The target was a PadR-family DNA-binding transcriptional regulator from Halobacteria.

Target sequence: MSEVFFNLTGFQRDLLYVIADLQQPSGQSVKDAYEISSNAEISDARLYPNLDTLVDEGLLEKGNLDRRTNFYSITERGVEALGTRRTWEDKLLQTEEDQNSIPVSNRS

Starting antibody Fv, numbered sequentially along each chain: VH: QVQLQQWGAGLLKPSETLSLTCAVYGGSLSNSPLSWIRQPPGKGLEWIGEIKSSGIINYNPSLKSRVTMSVDTSKNQFSLKVSSVTAADTAVYFCARSVIGEEYSIVWGKGTTVTVSS VL: QSVLTQPPSASGTPGQRVSISCSGSSSNIERNDVWWYQQLPGTAPKLLIFINSYRPSGVPDRFSGSKSGTSASLAISGLRSEDEADYYCAAREVGLSAWVFGTGTKVTVL

Here is the predicted structure of the unmutated complex.
């Protein structure tokens, strides 16, 4: 079965992770968080069409504040897609133990 | 429309496990996360954690080792457990949830007072 | 644990404007949106402002919010006796998937 997440661009996947972390961000907050994490600038012309694609795919919801201002949240389908991808990545990299294995004696 | 009703044990002894439930009434099953927040007497709000619609749970890092959350989706009931309680866990415990519909809102439960005896 | 810092109190006379600051960091307010809550004595908090400056239905337009850099501000214009309450800011801590509340501000109407 084709997995929607495998058909996304790397940028679209990054946006899903950012929005999942931020919960209900405005578009500007998504942009700010992405630019800090990636050490790169992105334009509105790149950002908003990709957000719209994710909404059209059912991976994001778009909420309206007024006619010109929106916020985004990840859908249940979107979270499932991320989870499926993470599990697949962990298997290929053999890192699932590392995500969950903090030694009992480790002081954090 | 959407309403939250809370219940659970109100008086505990040290080392016991706190157990609270929050039920969601009205509206359809939603992607919105449900948060637990507590407020010790005379103090501010402290976020405990949240359950996302996917089943992903995030905890306050300072409480993570003692907190467990779960959901029964057939009943729209969300549970919070805090193990090994002390007097520091005495607080009013709230559940809260974002509602995204015709308008954005956040619905709070009325709170459950939990007292841990000294 | 991260915390957003607010002044412990603020006051004004009826009709005046009161502002409440909320100081955070690059990992929360600077990179994310800010929520504000009003808590009347003995009640659960109520959403007052979300996504920095937007009001849910039923919140009077004399409440306004803004943010700049690592700080946010709530302003109450036309102060009324019913505005006497505790006010909390909140923001998401980027990278931790966790909410952080402000320390709270008690507004007194003189």
């Amino acid at each position: 079965m084709s997995e929607v997440f495998f058909n996304l661009t790397g940028f679209q996947r990054d946006l899903l992770y950012v929005i999942a972390d931020l919960q209900q961000p405005s578009g500007q907050s998504v942009k700010d968080a992405y630019e800090i994490s990636s050490n790169a600038e992105i334009s509105d012309a790149r950002l908003y069409p990709n957000l719209d694609t994710l909404v059209d795919e059912g991976l994001l919801e778009k909420g309206n504040l007024d006619r010109r201002t929106n916020f985004y949240s990840i859908t249940e389908r979107g979270v499932e897609a991320l989870g499926t991808r993470r599990t697949w990545e962990d298997k290929l990299l053999q890192t699932e133990e590392d995500q969950n294995s903090i030694p009992v004696s480790n002081r954090s | 429309q959407v309403q939250l009703q809370q219940w659970g044990a109100g008086l505990l002894k040290p080392s016991e496990t706190l157990s609270l439930t929050c039920a969601v009434y009205g509206g359809s099953l939603s992607n919105s996360p449900l948060s637990w927040i507590r407020q010790p007497p005379g103090k501010g709000l402290e976020w405990i954690g949240e359950i996302k619609s996917s089943g992903i749970i995030n905890y306050n890092p300072s409480l993570k080792s003692r907190v467990t959350m779960s959901v029964d989706t057939s009943k729209n009931q969300f549970s919070l457990k805090v193990s090994s309680v002390t007097a520091a866990d005495t607080a009013v415990y709230f559940c809260a949830r974002s509602v995204i519909g015709e308008e954005y809102s956040i619905v709070w439960g009325k709170g459950t007072t939990v007292t841990v005896s000294s | 644990q991260s915390v957003l810092t607010q002044p412990p109190s603020a006051s004004g006379t009826p009709g005046q404007r009161v502002s409440i600051s909320c100081s955070g960091s690059s990992s929360n307010i600077e990179r994310n949106d800010v929520w504000w809550y009003q808590q009347l004595p003995g009640t659960a908090p109520k959403l007052l402002i979300f996504i920095n400056s937007y009001r849910p239905s039923g919140v009077p337009d004399r409440f306004s919010g803004s943010k700049s850099g690592t700080s946010a501000s709530l302003a109450i214009s036309g102060l009324r006796s019913e505005d006497e309450a505790d006010y909390y800011c909140a923001a998401r801590e980027v990278g931790l998937s966790a909410w952080v509340f402000g320390t709270g501000t008690k507004v007194t109407v003189l």

All structures and binding outcomes described here were predicted by computation, and none was measured in an assay.

The first variant, heavy p.Glu50Gln, replaced a CDR-H2 glutamate that hydrogen-bonded to target Gln23. It came out behind the starting design, which remained the baseline. The prediction gave no reliable placement for the new residue, so it could only be supposed that a carboxylate suited the Gln23 amide better than a neutral group did.

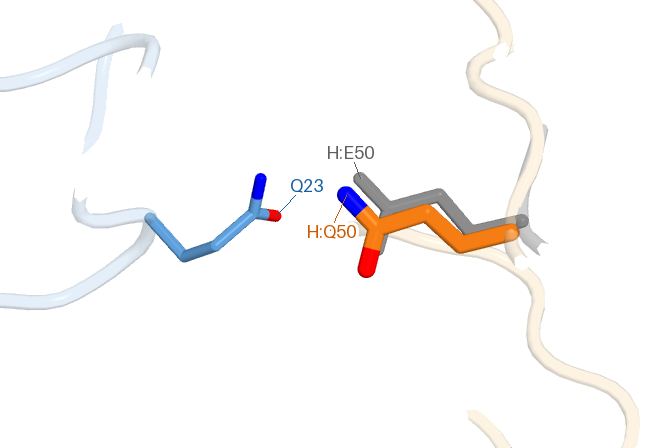
Heavy p.Glu50Gln beside target Gln23, with the old side chain gray, the new one orange and the target blue. Only one of the repeated predictions is pictured each time, with dashes for its possible hydrogen bonds; the text counts only contacts that most of the models share.

Heavy p.Ser98Gln/p.Glu103Pro altered CDR-H3, where Ser98 grazed target Gln24 and Glu103 had no lasting contact. The modelled interface improved greatly, and both replacements entered the baseline. In a shifted pose, Pro103 lay against target Gln24 and Phe71, while Gln98 remained marginal. The heavy Val99 backbone bonded to Gln24, heavy Tyr104 left it, and heavy Lys52 gained a salt bridge to target Asp21. Proline may have stiffened the loop and supplied nonpolar surface, but neither replacement was tested alone.

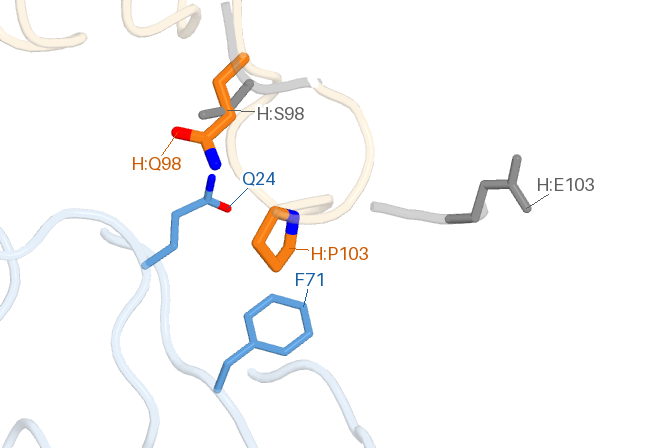
Heavy p.Ser98Gln/p.Glu103Pro near target Gln24 and Phe71, with the old binder superposed on the new pose.

In CDR-L2, light p.Tyr54Trp replaced a tyrosine that rested on target Leu65, Asp66 and Thr69 and hydrogen-bonded to the latter two. The replacement was expected to hurt. Tryptophan kept the packing but lost the bonds, suggesting that a larger ring could not compensate for the hydroxyl.

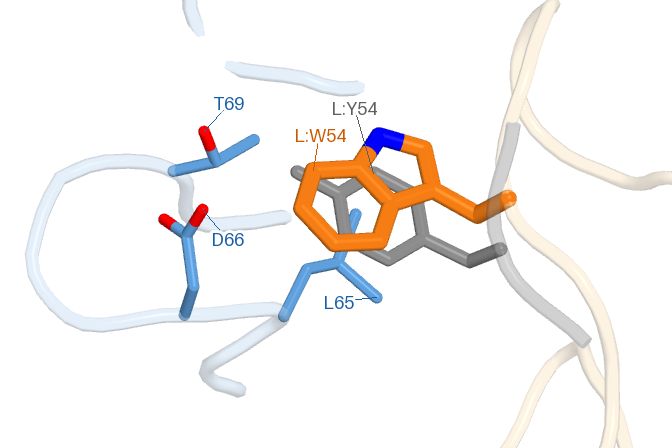
Light p.Tyr54Trp with target Leu65, Asp66 and Thr69.

Heavy p.Ile100Arg/p.Pro103Thr exchanged two CDR-H3 residues that lay against target Gln24, the proline also meeting Phe71. The modelled interaction became much weaker. Arg100 reached the backbone of target Ile74, but Thr103 held no stable contact, and the backbone bonds from heavy Val99 and Gly101 to Gln24 disappeared. Either replacement could have disturbed the loop's fit.

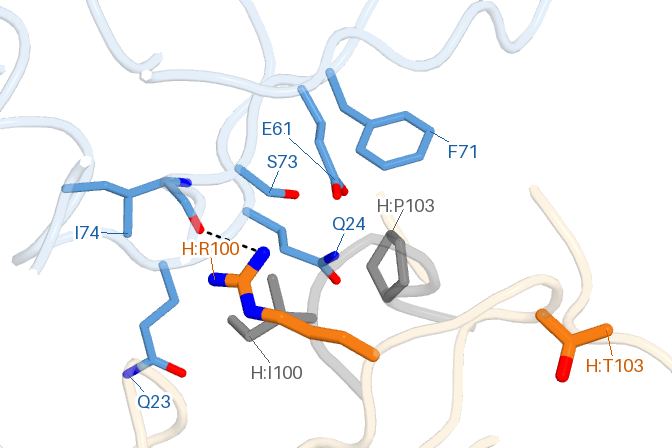
Heavy p.Ile100Arg/p.Pro103Thr among target residues including Gln24, Phe71 and Ile74.

Light p.Tyr54Asn put a small amide in place of the ring contacting target Leu65, Asp66 and Thr69. This was predicted to be harmful. Asparagine retained only the Leu65 contact and was probably too short to make tyrosine's hydrogen bonds. Together with the tryptophan result, this suggested a need for both reach and a well-placed polar tip.

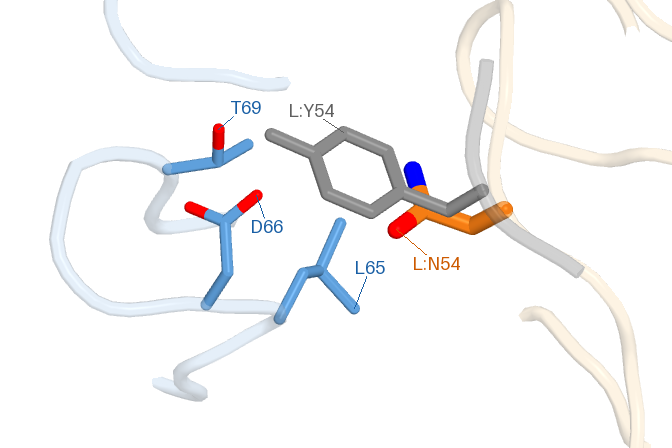
Light p.Tyr54Asn with target Leu65, Asp66 and Thr69.

Light p.Arg31Asn shortened a CDR-L1 side chain that lay along target Asp32 and Ile36. The modelled interface deteriorated. Asparagine touched Ile36 alone, so arginine's length, and perhaps its positive charge near Asp32, appeared useful.

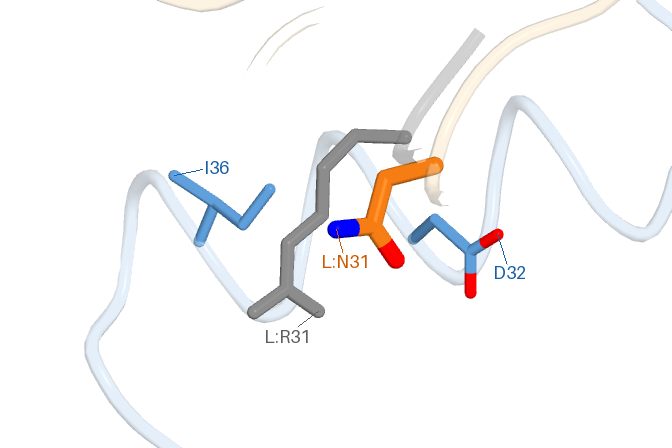
Light p.Arg31Asn beside target Asp32 and Ile36.

Heavy p.Val99Gln/light p.Ser97Val changed both third loops, where the valine backbone bonded to target Gln24 and the serine to target Asp21. The variant came out far behind in the prediction. The pose moved, Gln99 only brushed Gln24, and Val97 had no persistent partner. Losing hydrogen bonds on both chains was a plausible cause, although the two effects could not be separated.

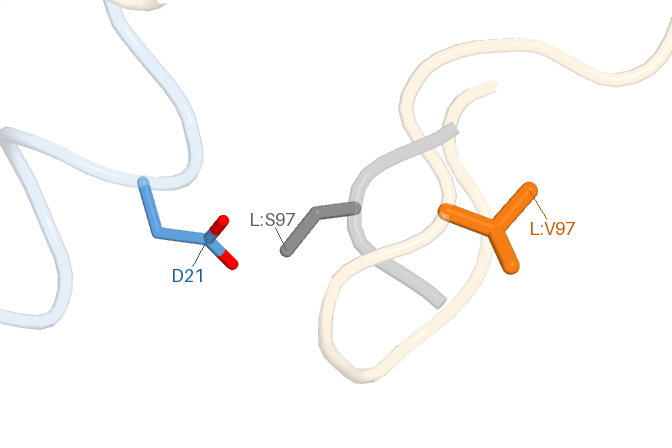
Light p.Ser97Val near target Asp21.

Heavy p.Lys52Arg replaced the CDR-H2 lysine that paired with target Asp21 and leaned on Gln23. It came out ahead in the prediction and became the baseline. Arginine gave up both contacts and merely skimmed target Ile74, but heavy Ser54, Ile56 and Ile100 now met target Glu76, Val79 and Ser73, respectively. The benefit therefore seemed indirect, arising from a closer fit nearby.

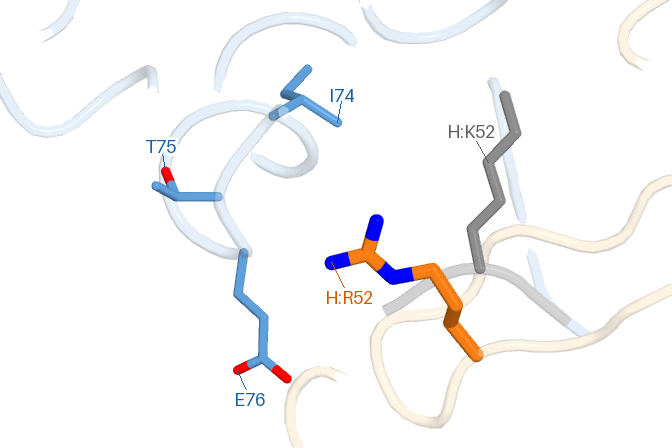
Heavy p.Lys52Arg near target Ile74, Thr75 and Glu76, with the old binder superposed on the new pose.

Light p.Asp33Met removed a CDR-L1 carboxylate that hydrogen-bonded to target Ser26, including its backbone, and to Ser29. The replacement was predicted to be very harmful. No dependable pose emerged, but methionine is a poor hydrogen-bond acceptor and presumably could not sustain this polar network.

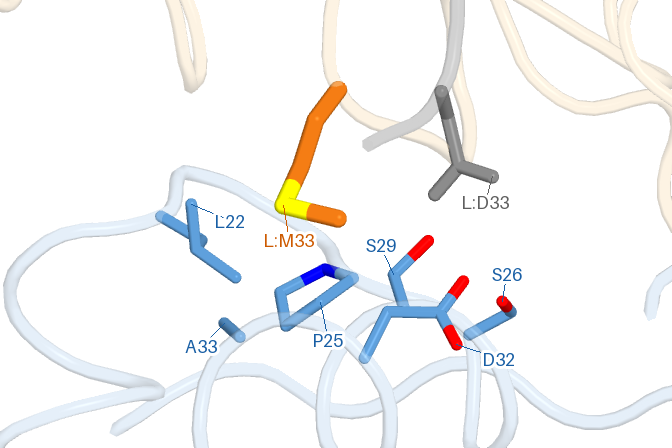
Light p.Asp33Met among target residues including Pro25, Ser26 and Ser29.

Light p.Val94Leu enlarged a CDR-L3 residue resting on target Leu22. The modelled interaction weakened. Leucine met target Ala33 instead, and the packing recently gained by heavy Ser54, Ile56 and Ile100 was lost. Despite gains elsewhere, the extra bulk may have eased the heavy chain away from the target.

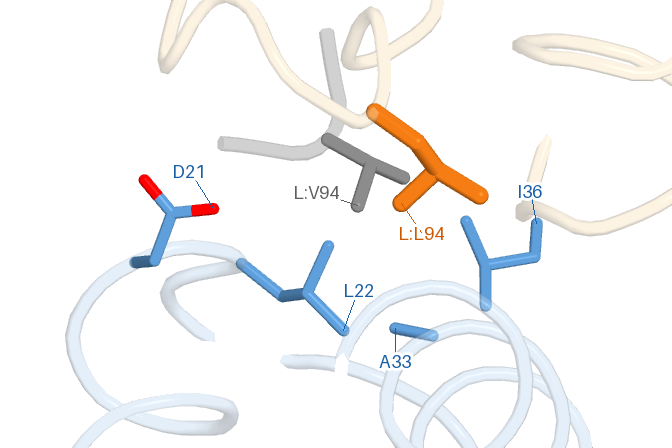
Light p.Val94Leu with target Asp21, Leu22, Ala33 and Ile36.

Heavy p.Ile56Phe/light p.Ser97Arg replaced an isoleucine touching target Val79 and a serine bonded to target Asp21 through both backbone and side chain. The pair was predicted to be harmless but brought no gain and was not kept. Phe56 still met Val79, Arg97 retained the backbone bond while lying against Asp21, and heavy Arg52 formed a salt bridge with target Glu76. Such contacts may have offset the lost hydroxyl.

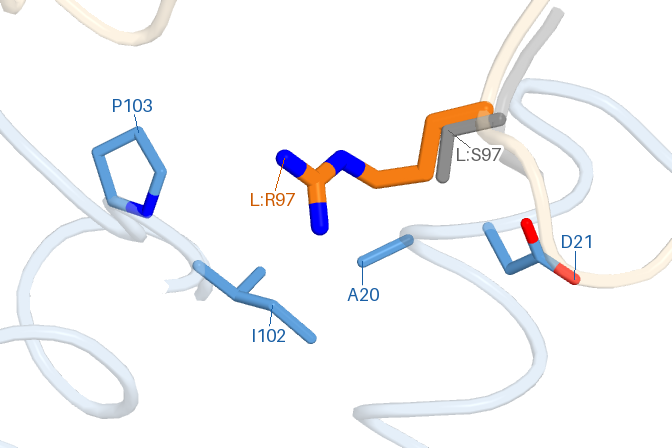
Light p.Ser97Arg with target Ala20, Asp21, Ile102 and Pro103.

In CDR-H1, heavy p.Pro33Tyr replaced a proline that sat against target Gln23. The modelled interaction grew stronger, and tyrosine was carried forward. It too rested on Gln23, while heavy Arg52 settled against target Ile74 and Val79 and paired with Glu76. The aromatic ring may have helped to position that arginine.

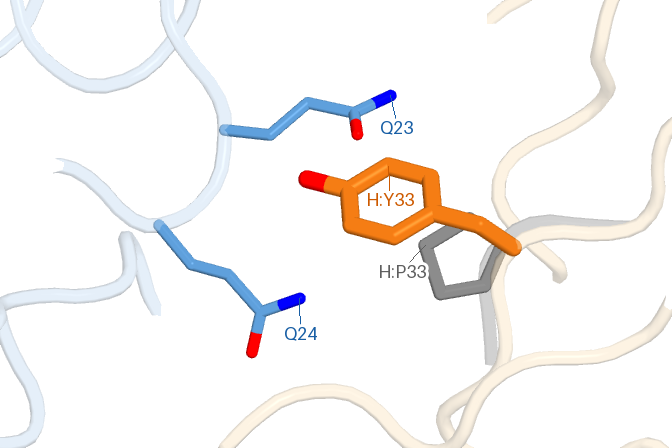
Heavy p.Pro33Tyr beside target Gln23 and Gln24.

Heavy p.Glu102Lys reversed the charge of a CDR-H3 residue whose backbone bonded to target Gln24. The prediction was essentially unchanged, and the baseline stood. Lysine made only glancing contact with Gln24, suggesting that neither the charge nor that bond mattered much.

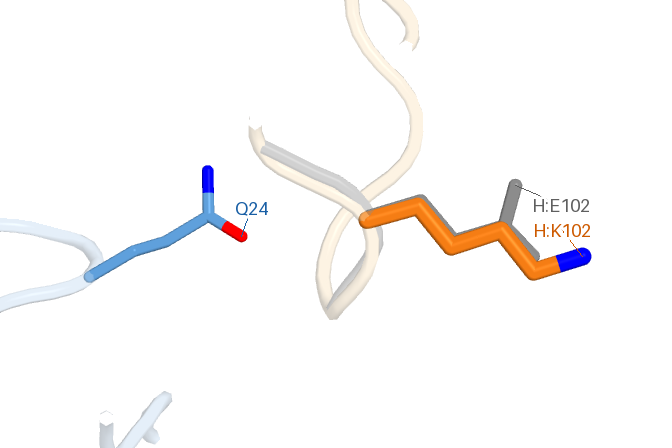
Heavy p.Glu102Lys near target Gln24.

Light p.Trp99Tyr reduced a CDR-L3 ring that, in this baseline, scarcely reached target Gln23. The modelled interface deteriorated sharply. Tyrosine's contact was equally faint and did not explain the result. Elsewhere, heavy Glu102 and Pro103 lost contacts with target Gln24, and light Leu96 lost its backbone bond to target Asp21, so tryptophan possibly supported the loops of both chains.

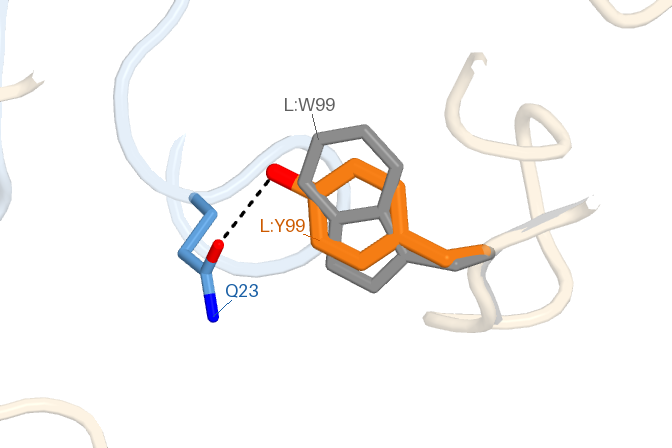
Light p.Trp99Tyr beside target Gln23.

Heavy p.Tyr33Lys exchanged the ring lying on target Gln23 for a flexible, positive side chain. This was expected to hurt considerably. Lysine kept the contact and even added a hydrogen bond, but heavy Arg52 lost its packing with target Ile74 and Val79, and heavy Ser54 its bond to Glu76. Removing the ring, or adding a like charge, may have displaced the arginine.

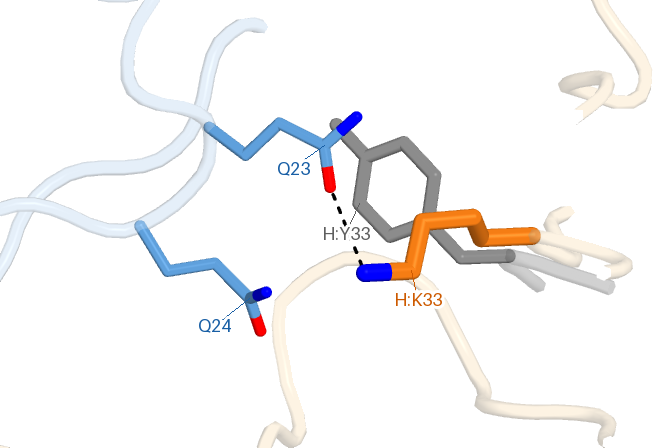
Heavy p.Tyr33Lys beside target Gln23 and Gln24.

Light p.Ser26Asp altered a CDR-L1 serine in faint contact with target Ile36. The variant came out level in the prediction and was not retained. Aspartate found no regular partner, as was plausible for a position at the rim of the site.

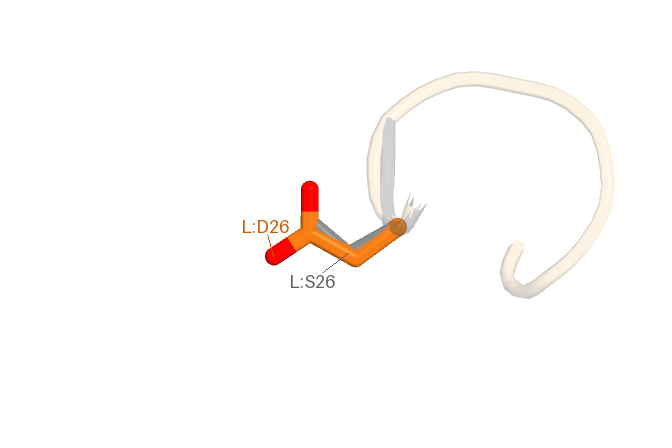
Light p.Ser26Asp, with no target residue near enough to be drawn.

Light p.Asn32Thr replaced a CDR-L1 asparagine lying against target Leu22. It was predicted to be helpful and joined the baseline. Threonine kept that contact, light Trp99 closed onto target Gln23, and light Leu96 lost its backbone bond to target Asp21. Threonine's methyl group may have suited leucine better than an amide, although the contacts gave no clear explanation.

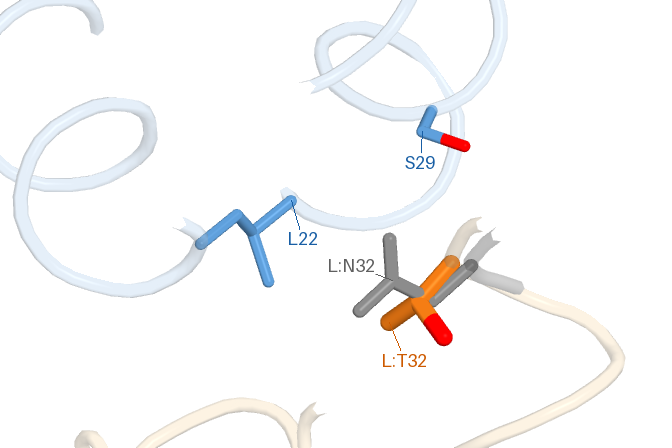
Light p.Asn32Thr with target Leu22 and Ser29.

This variant was the best overall and came out far ahead of the starting design in the prediction, with a confidently modelled interface. It carried heavy p.Pro33Tyr/p.Lys52Arg/p.Ser98Gln/p.Glu103Pro and light p.Asn32Thr.

Final sequence: VH: QVQLQQWGAGLLKPSETLSLTCAVYGGSLSNSYLSWIRQPPGKGLEWIGEIRSSGIINYNPSLKSRVTMSVDTSKNQFSLKVSSVTAADTAVYFCARQVIGEPYSIVWGKGTTVTVSS VL: QSVLTQPPSASGTPGQRVSISCSGSSSNIERTDVWWYQQLPGTAPKLLIFINSYRPSGVPDRFSGSKSGTSASLAISGLRSEDEADYYCAAREVGLSAWVFGTGTKVTVL

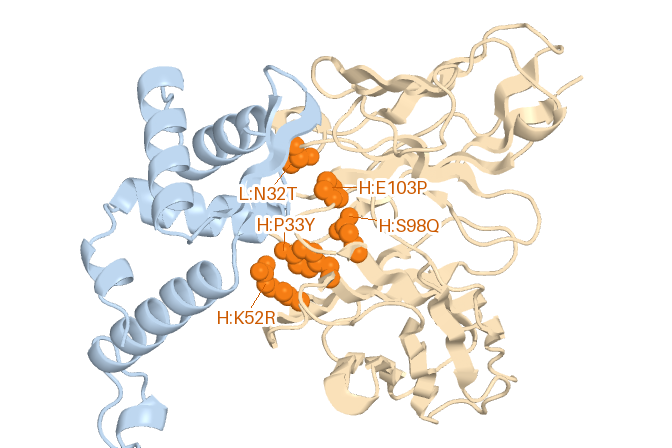
The whole final complex, with the target pale blue, the binder pale orange and the side chains that differ from the start as orange spheres.

Overall, the predictions favored a binder that surrounded target Gln23 and Gln24 with rings and hydrogen-bond partners. Heavy Tyr33, heavy Glu50 and light Trp99 served Gln23, while heavy Gln98, the Gly101 backbone and Pro103 served Gln24, the proline also covering target Phe71. Arginine was preferred at heavy 52, where it ultimately joined a salt bridge to target Glu76 with packing on Ile74 and Val79.

On the light chain, the predictions favored a carboxylate at 33 for target Ser26 and Ser29, a hydroxyl-bearing ring at 54 for target Leu65 and Asp66, a long basic residue at 31, and compact branched residues at 32 and 94. CDR-L3 held target Asp21 largely through hydrogen bonds involving backbone atoms. Heavy 102 and light 26 tolerated the charge changes tried. The predictions argued against removing the acids at heavy 50 and light 33, shrinking light Trp99, enlarging light Val94 or placing lysine at heavy 33, where a new hydrogen bond did not make up for contacts lost nearby.